Designing a minibinder for a Mytilus ubiquitin-like protease domain

The target is the ubiquitin-like protease family profile domain-containing protein from Mytilus, possibly a single domain of it.

Target sequence: MKNKIMKVCAADEIQQKLQTPPFGFITNTDPHQLPGRHWVACYVDENNILEIFDSYGNSPDALSPYITRYMNLFERTLFNHKRLQSSKTKVCGQYCLFYLMCRCRNYSQKEVIDIFNDDFERNDQFVYDFIEQRFHCCIHNTSVFNQICKCINKL

Starting binder: MARKLTPEEREERAEGRAYFEHAKEVAREFFGDDATDEQARQLAAAYWAIKFNDPRLGDYSLSDEEFDEFWALFSPRGMERARREFEGD

Backbone model:
Amino acid sequence: MKNKIMKVCAADEIQQKLQTPPFGFITNTDPHQLPGRHWVACYVDENNILEIFDSYGNSPDALSPYITRYMNLFERTLFNHKRLQSSKTKVCGQYCLFYLMCRCRNYSQKEVIDIFNDDFERNDQFVYDFIEQRFHCCIHNTSVFNQICKCINKL
Amino acid sequence: MARKLTPEEREERAEGRAYFEHAKEVAREFFGDDATDEQARQLAAAYWAIKFNDPRLGDYSLSDEEFDEFWALFSPRGMERARREFEGD
Repeated sequence: MKNKIMKVCAADEIQQKLQTPPFGFITNTDPHQLPGRHWVACYVDENNILEIFDSYGNSPDALSPYITRYMNLFERTLFNHKRLQSSKTKVCGQYCLFYLMCRCRNYSQKEVIDIFNDDFERNDQFVYDFIEQRFHCCIHNTSVFNQICKCINKL
Repeated sequence: MARKLTPEEREERAEGRAYFEHAKEVAREFFGDDATDEQARQLAAAYWAIKFNDPRLGDYSLSDEEFDEFWALFSPRGMERARREFEGD
């Protein structure tokens, strides 16, 4: 796999330079001196197109000035408008990991967004269970992991 | 590891190594069958940075020794505790 994925940074720690695609990272909307508020995923594909994924569906200019500065390095940017996450949960990071995992498996941004519906609590529970079973229980639950992957393909 | 470890320290290190072997399995699903150990470390570090809301945990510039110290703290026991706190227990 040639992707460099999963650098996680504060808003002001985004490397403001072009790197060899494809790659992805997760950034906070708060700079490093603040406690952290919201996680957003960025992915740069092999055509040097920047993708910004926000589980609330906000436009990038509502996220942080460091993200809008980063966008200026690219001729094209894609971002999602559809809200996925309820206001009651703290699972934006899990959404970001899920997004980047799907992108590494060659699902497009649209295909990832289309997995979800307007039942925000159901969306939140799905993403939380998907990610936490991989990282929390997976030593003992390889068959559960495979079952979840099959469910993604049916959605 | 120049000095002798206590039995508890050995168990924590063994738990961390078992978790790292699991992280390699997750990385193969995420990046493909040729996923590297570095990609597994990246993935595990990213998860913990998100879980603890601390981007420094995802920084690849940490030495192997510094990462191993954080790894022992984020063993399966530590991960279960963090999950419970995240869920608002």

Every structure and binding outcome here comes from computation, not experiment.

Variant 1. V26I/Y60H leaves predicted binding about the same. In the binder's first helix, V26 rests against target R134 and F135, and the slightly larger isoleucine meets the same residues. Binder position 60, in a loop, has no lasting target contact as either tyrosine or histidine. The pose shifts, and binder F30 and A46 lose target M6. The extra carbon finds no new partner, and the starting design remains the current lead.

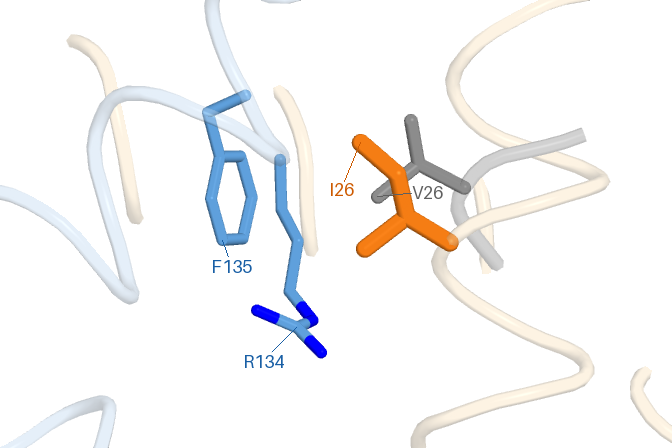
V26I beside target R134 and F135, with the old side chain in gray, the new one in orange and target residues in blue. The close-ups each come from a single predicted structure, whose polar contacts are dashed; the description keeps to bonds found in a majority of the models.

Variant 2. With H22E/N53G, predicted binding is weaker. Binder H22, in helix 1, hydrogen-bonds to the backbone of target R134 and touches C138; glutamate bonds to target H136 instead. In the binder loop after helix 2, N53 hydrogen-bonds to target W39 and the P35 backbone, whereas glycine, lacking a side chain, only grazes them. The binder moves, gaining contacts with target C137 and I152 while its F30 leaves target L100 and C104. Losing the asparagine's bonds is a plausible cost, but either change could be responsible. Neither is kept.

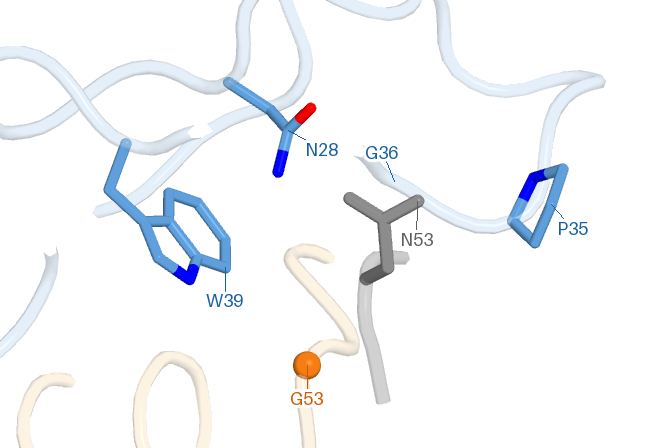
N53G with target N28, P35, G36 and W39.

Variant 3. E87M makes no real difference to predicted affinity. This position near the binder's C-terminus holds no steady contact before or after, so the hydrophobic methionine has nothing to bury itself against. The pose shifts and binder A46 loses target M6. The current lead stands.

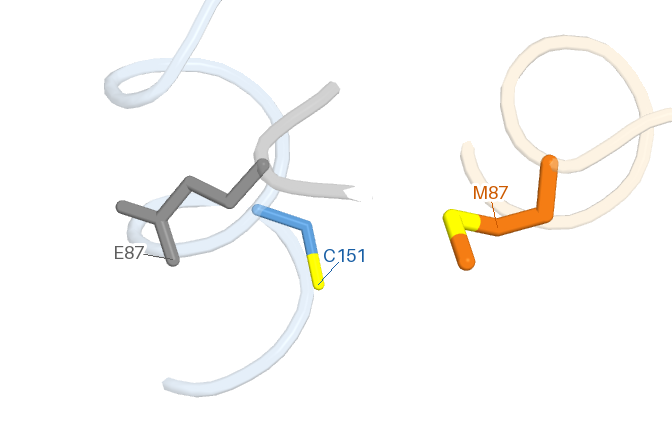
E87M near target C151, with the old binder laid onto the new pose.

Variant 4. A23L is predicted to strengthen binding. The alanine in binder helix 1 makes no lasting contact, but leucine reaches target F135, a ring already met by binder V26, L43 and Y47. Covering more of this hydrophobic surface probably helps, and the gain comes even though the binder repositions and its F30 loses target M6, L100 and C104. This variant becomes the current lead.

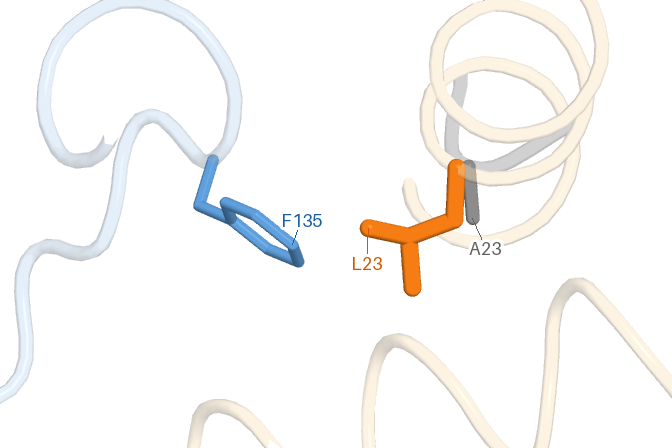
A23L beside target F135, with the old binder laid onto the new pose.

Variant 5. Predicted binding is essentially unchanged by K51L/L57P. Binder K51, in helix 2, forms a salt bridge with target E132; uncharged leucine cannot, and only brushes E132 and I152. In the binder loop, proline touches target V8 where L57 had no steady partner. Elsewhere, binder Y19 gains target F135 and binder F30 regains M6 and L100, while binder Y47 and P55 lose target I131 and C9, respectively. Gains and losses may cancel, and the pair is not carried forward.

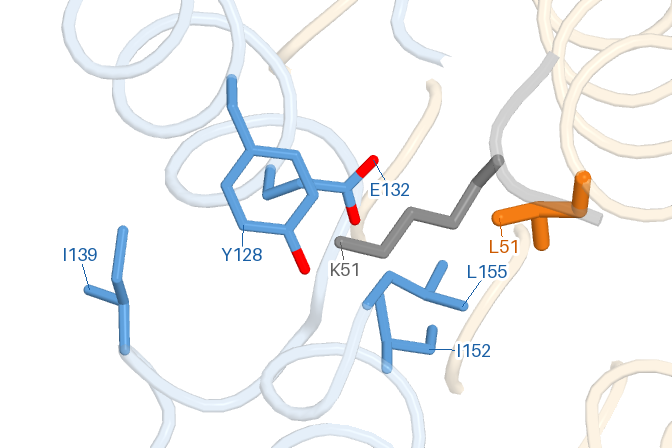
K51L among target Y128, E132, I139, I152 and L155.

Variant 6. The modelled interface improves with L57P/W71I. Neither the binder's loop position 57 nor position 71 in helix 3 steadily touches the target, before or after. The pose shifts, bringing binder Y19 onto target F135, while binder Y47 loses target I131 and binder P55 loses target C9 and W39. These contacts do not readily explain the gain. Proline restricts a backbone, and replacing tryptophan can alter how helices settle, so an indirect effect is possible. Both changes join A23L in the current lead.

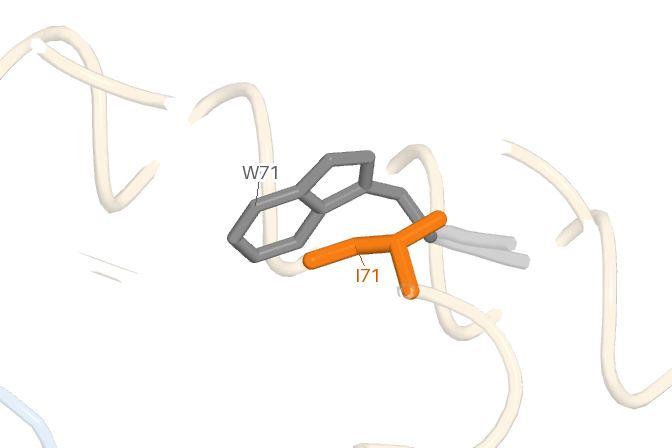
W71I, with no target residue close enough to be drawn.

Variant 7. R28F/I50R makes predicted binding much weaker. Binder R28, in helix 1, only skims target R105, and phenylalanine finds no stable partner. Binder I50, in helix 2, nestles against target W39, G93, Q94 and L97. Arginine keeps G93 and Q94 and forms a salt bridge with target E132, but gives up W39 and L97 as the pose shifts. The likelier culprit is the charge placed in a largely hydrophobic site, for which a new salt bridge seems poor compensation. Both changes are dropped.

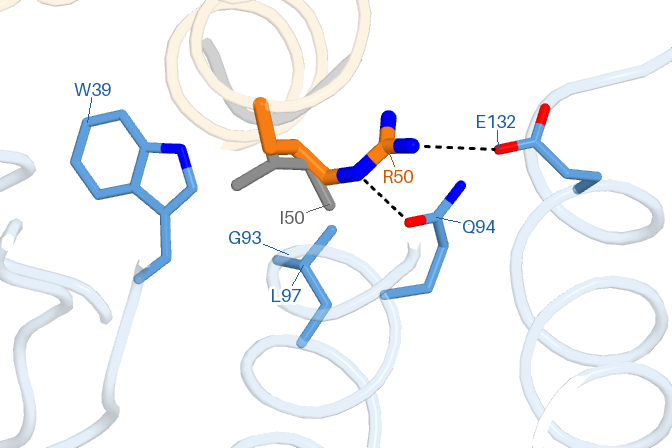
I50R with target W39, G93, Q94, L97 and E132.

Variant 8. L23A, which restores the original alanine, leaves predicted affinity about level. Binder position 23 loses target F135, as does binder F30. Meanwhile, F30 recovers target L100 and C104, and binder Y47 recovers target I131, which may make up the difference. Compare variant 4: the value of a side chain can depend on the rest of the design. The current lead keeps L23.

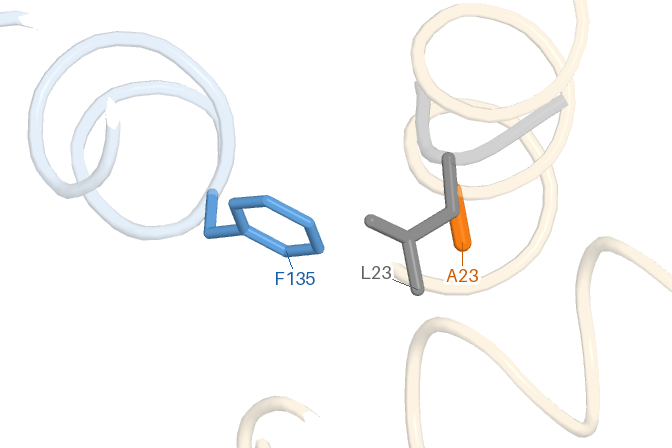
L23A beside target F135.

Variant 9. Predicted affinity is lower for Y19R/D59S. Binder Y19, in helix 1, lays its ring against target F135 and C137 and hydrogen-bonds to the F135 backbone. Arginine retains only a faint touch on C137. Binder loop position 59 has no steady contact in either form. The shifted pose adds contacts with target I26, G36 and C137, but these apparently cannot replace the tyrosine, whose loss is the more likely cause. The current lead is unchanged.

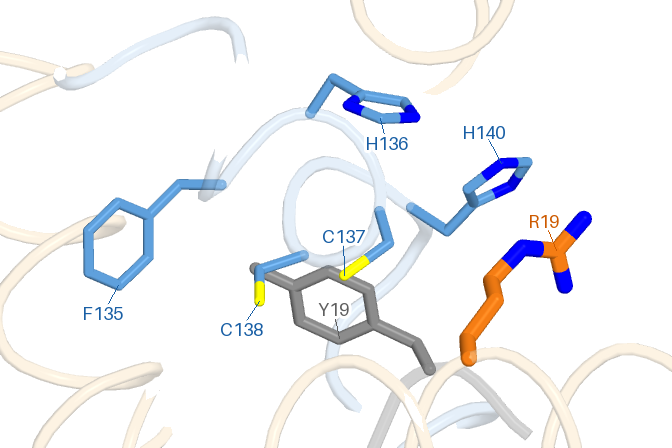
Y19R with target F135, H136, C137, C138 and H140.

Variant 10. With I50W/K51R, the modelled interface deteriorates sharply. Tryptophan at binder position 50 keeps target W39, G93 and L97, loses Q94 and adds V8 and I26. Arginine at binder position 51 preserves the salt bridge to target E132, hydrogen-bonds to Y128 and reaches F145 and C149. However, the binder moves, and its Y19 and F30 both leave target F135. The bulkier pair may push helix 2 out of position, a reminder that new contacts need not mean a better fit. Neither change is kept.

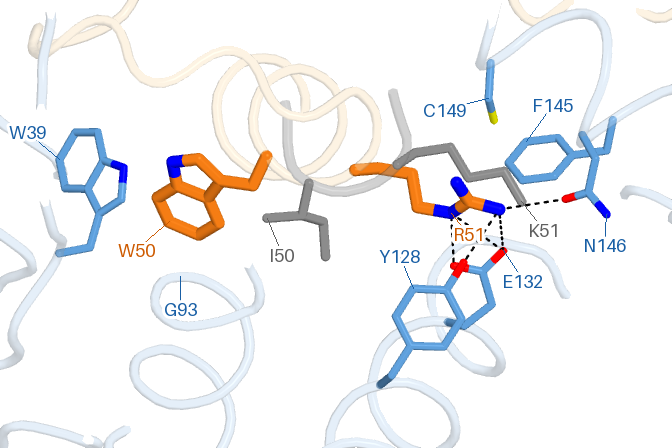
I50W/K51R with target W39, G93, Y128, E132, F145, N146 and C149, with the old binder laid onto the new pose.

Variant 11. Predicted binding is stronger with H22E/E85R. Binder position 22 trades its hydrogen bond to the target R134 backbone for contact with C137. Position 85, in binder helix 4, has no lasting contact with either charge. Binder F30 moves from target F135 to L100, binder Y47 regains target I131, and binder I50 regains target I26. This hydrophobic packing may explain the gain, though neither change can be credited alone. Finding H22E here also casts more suspicion on N53G in variant 2, although the background differs. Both changes enter the current lead.

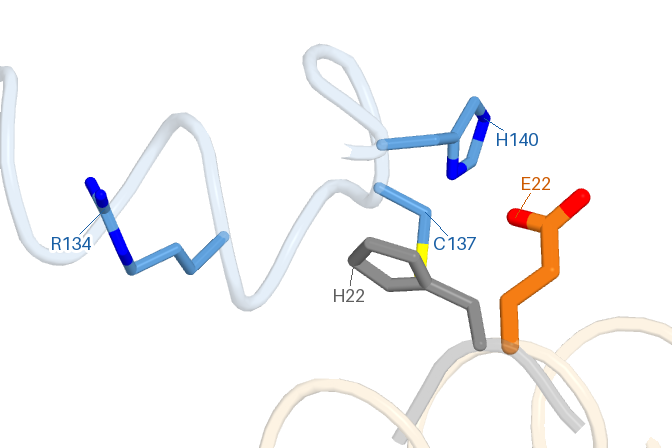
H22E with target R134, C137 and H140.

Variant 12. F30Y/I50P is predicted to weaken binding greatly. Binder F30, in helix 1, sits among target I5, L100, M101 and C104; tyrosine keeps only M101 and turns to R105. Proline at binder position 50 keeps target W39 and G93 and adds V8, but loses I26 and L97, and the pose shifts. A hydroxyl may suit the greasy site around F30 poorly, and proline, lacking a backbone NH, tends to disrupt helices. Either could be costly, and both are discarded.

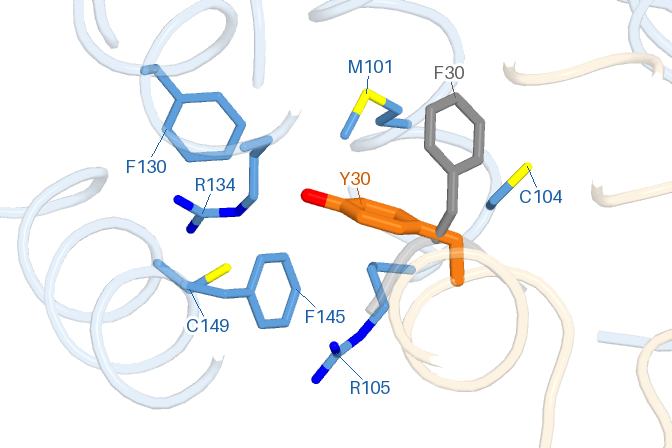
F30Y with target M101, C104, R105, F130, R134, F145 and C149.

Variant 13. For F31I/Y47T, predicted affinity is far lower. In the current lead, binder F31 in helix 1 contacts target K4, I5 and C104, while binder Y47 in helix 2 lies across target L97, I131, E132 and F135 and hydrogen-bonds to E132. The variant cannot be placed on the target with confidence, so its contacts are unknown. Replacing both rings with smaller, beta-branched side chains probably removes too much packing. The current lead stays.

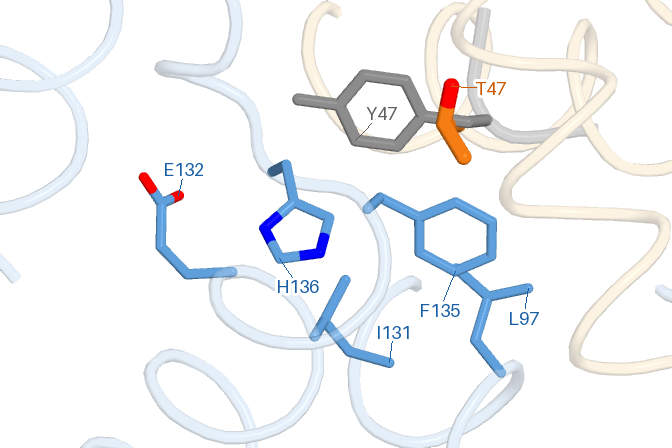
Y47T with target L97, I131, E132, F135 and H136.

Variant 14. I50N/D89R gives weaker predicted binding. Asparagine at binder position 50 still meets target I26 and G93 but loses W39 and L97. At the binder's C-terminus, arginine just brushes target K90, where aspartate had no steady partner. The pose shifts and binder F30 loses target L100. A polar amide probably substitutes badly for isoleucine in this hydrophobic site, and the pair is not kept.

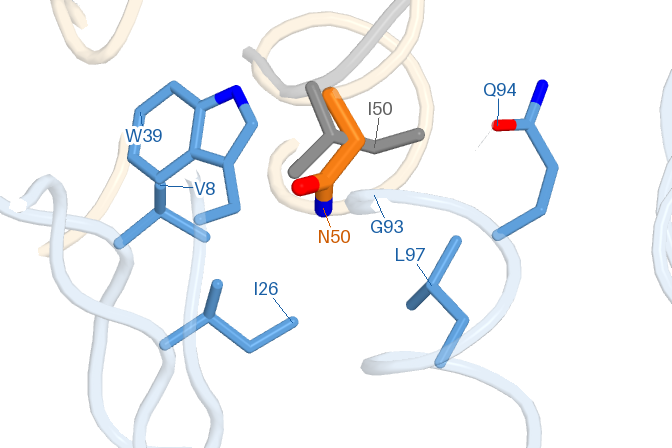
I50N with target V8, I26, W39, G93, Q94 and L97.

Variant 15. Y47Q lowers predicted affinity. Glutamine in binder helix 2 retains target F135 but loses L97, I131 and E132, including the hydrogen bond. The binder shifts, so its I50 leaves target I26 and W39 and its K51 loses the salt bridge, although binder N53 gains a hydrogen bond to target N28. This single change isolates Y47, whose ring appears both to cover hydrophobic surface and to position its neighbors. The tyrosine stays.

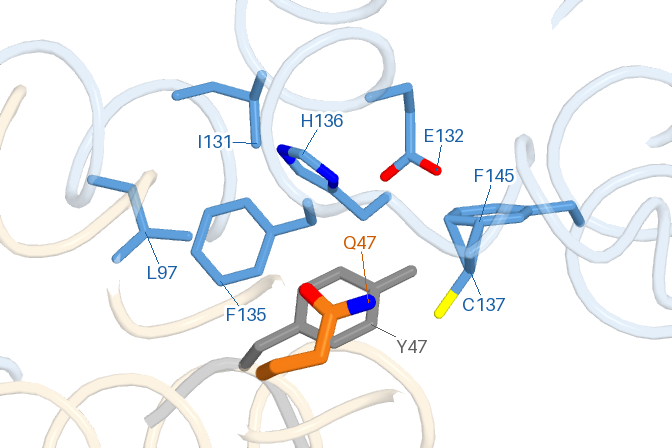
Y47Q with target L97, I131, E132, F135, H136, C137 and F145.

The best design overall is variant 11, carrying H22E/A23L/L57P/W71I/E85R. Its predicted binding is far stronger than the starting design's, and its interface is modelled with confidence.

Final binder: MARKLTPEEREERAEGRAYFEELKEVAREFFGDDATDEQARQLAAAYWAIKFNDPRPGDYSLSDEEFDEFIALFSPRGMERARRRFEGD

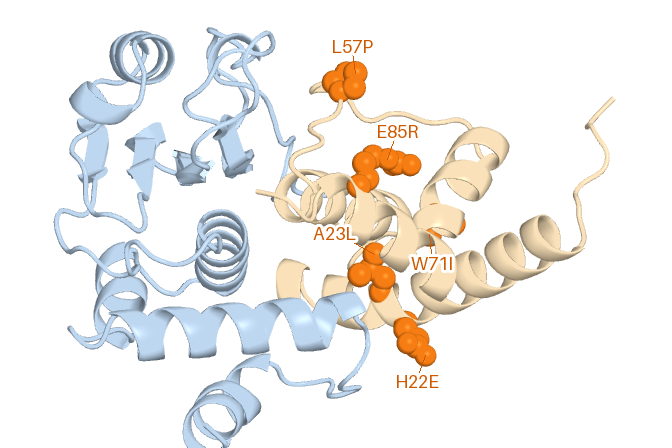
The whole final complex, with the target in pale blue, the binder in pale orange and side chains that differ from the start as orange spheres.

The predictions favor a binder whose first two helices cover the target's hydrophobic surface. Target F135 is central, surrounded by binder Y19, L23, V26, L43 and Y47. Tyrosine suits positions 19 and 47, offering both a ring and a hydrogen bond, while leucine at 23 helps in one background and is dispensable in another. Binder position 50 appears to need a medium-sized, helix-compatible hydrophobic residue such as isoleucine against target I26, W39, G93 and L97. Phenylalanines at binder positions 30 and 31 cover the patch around target I5 and C104.

Polar contacts complete the modelled interface: binder E29 pairs with target R134, binder K51 with target E132, and binder N53 with the target P35 backbone. The K51 salt bridge seems replaceable.

The predictions argue against glutamine at binder position 47. They also disfavor charged, polar or bulky residues or proline at 50, giving up the rings at 19 or 31, tyrosine at 30 and glycine at 53, though each of these is tested only alongside another change.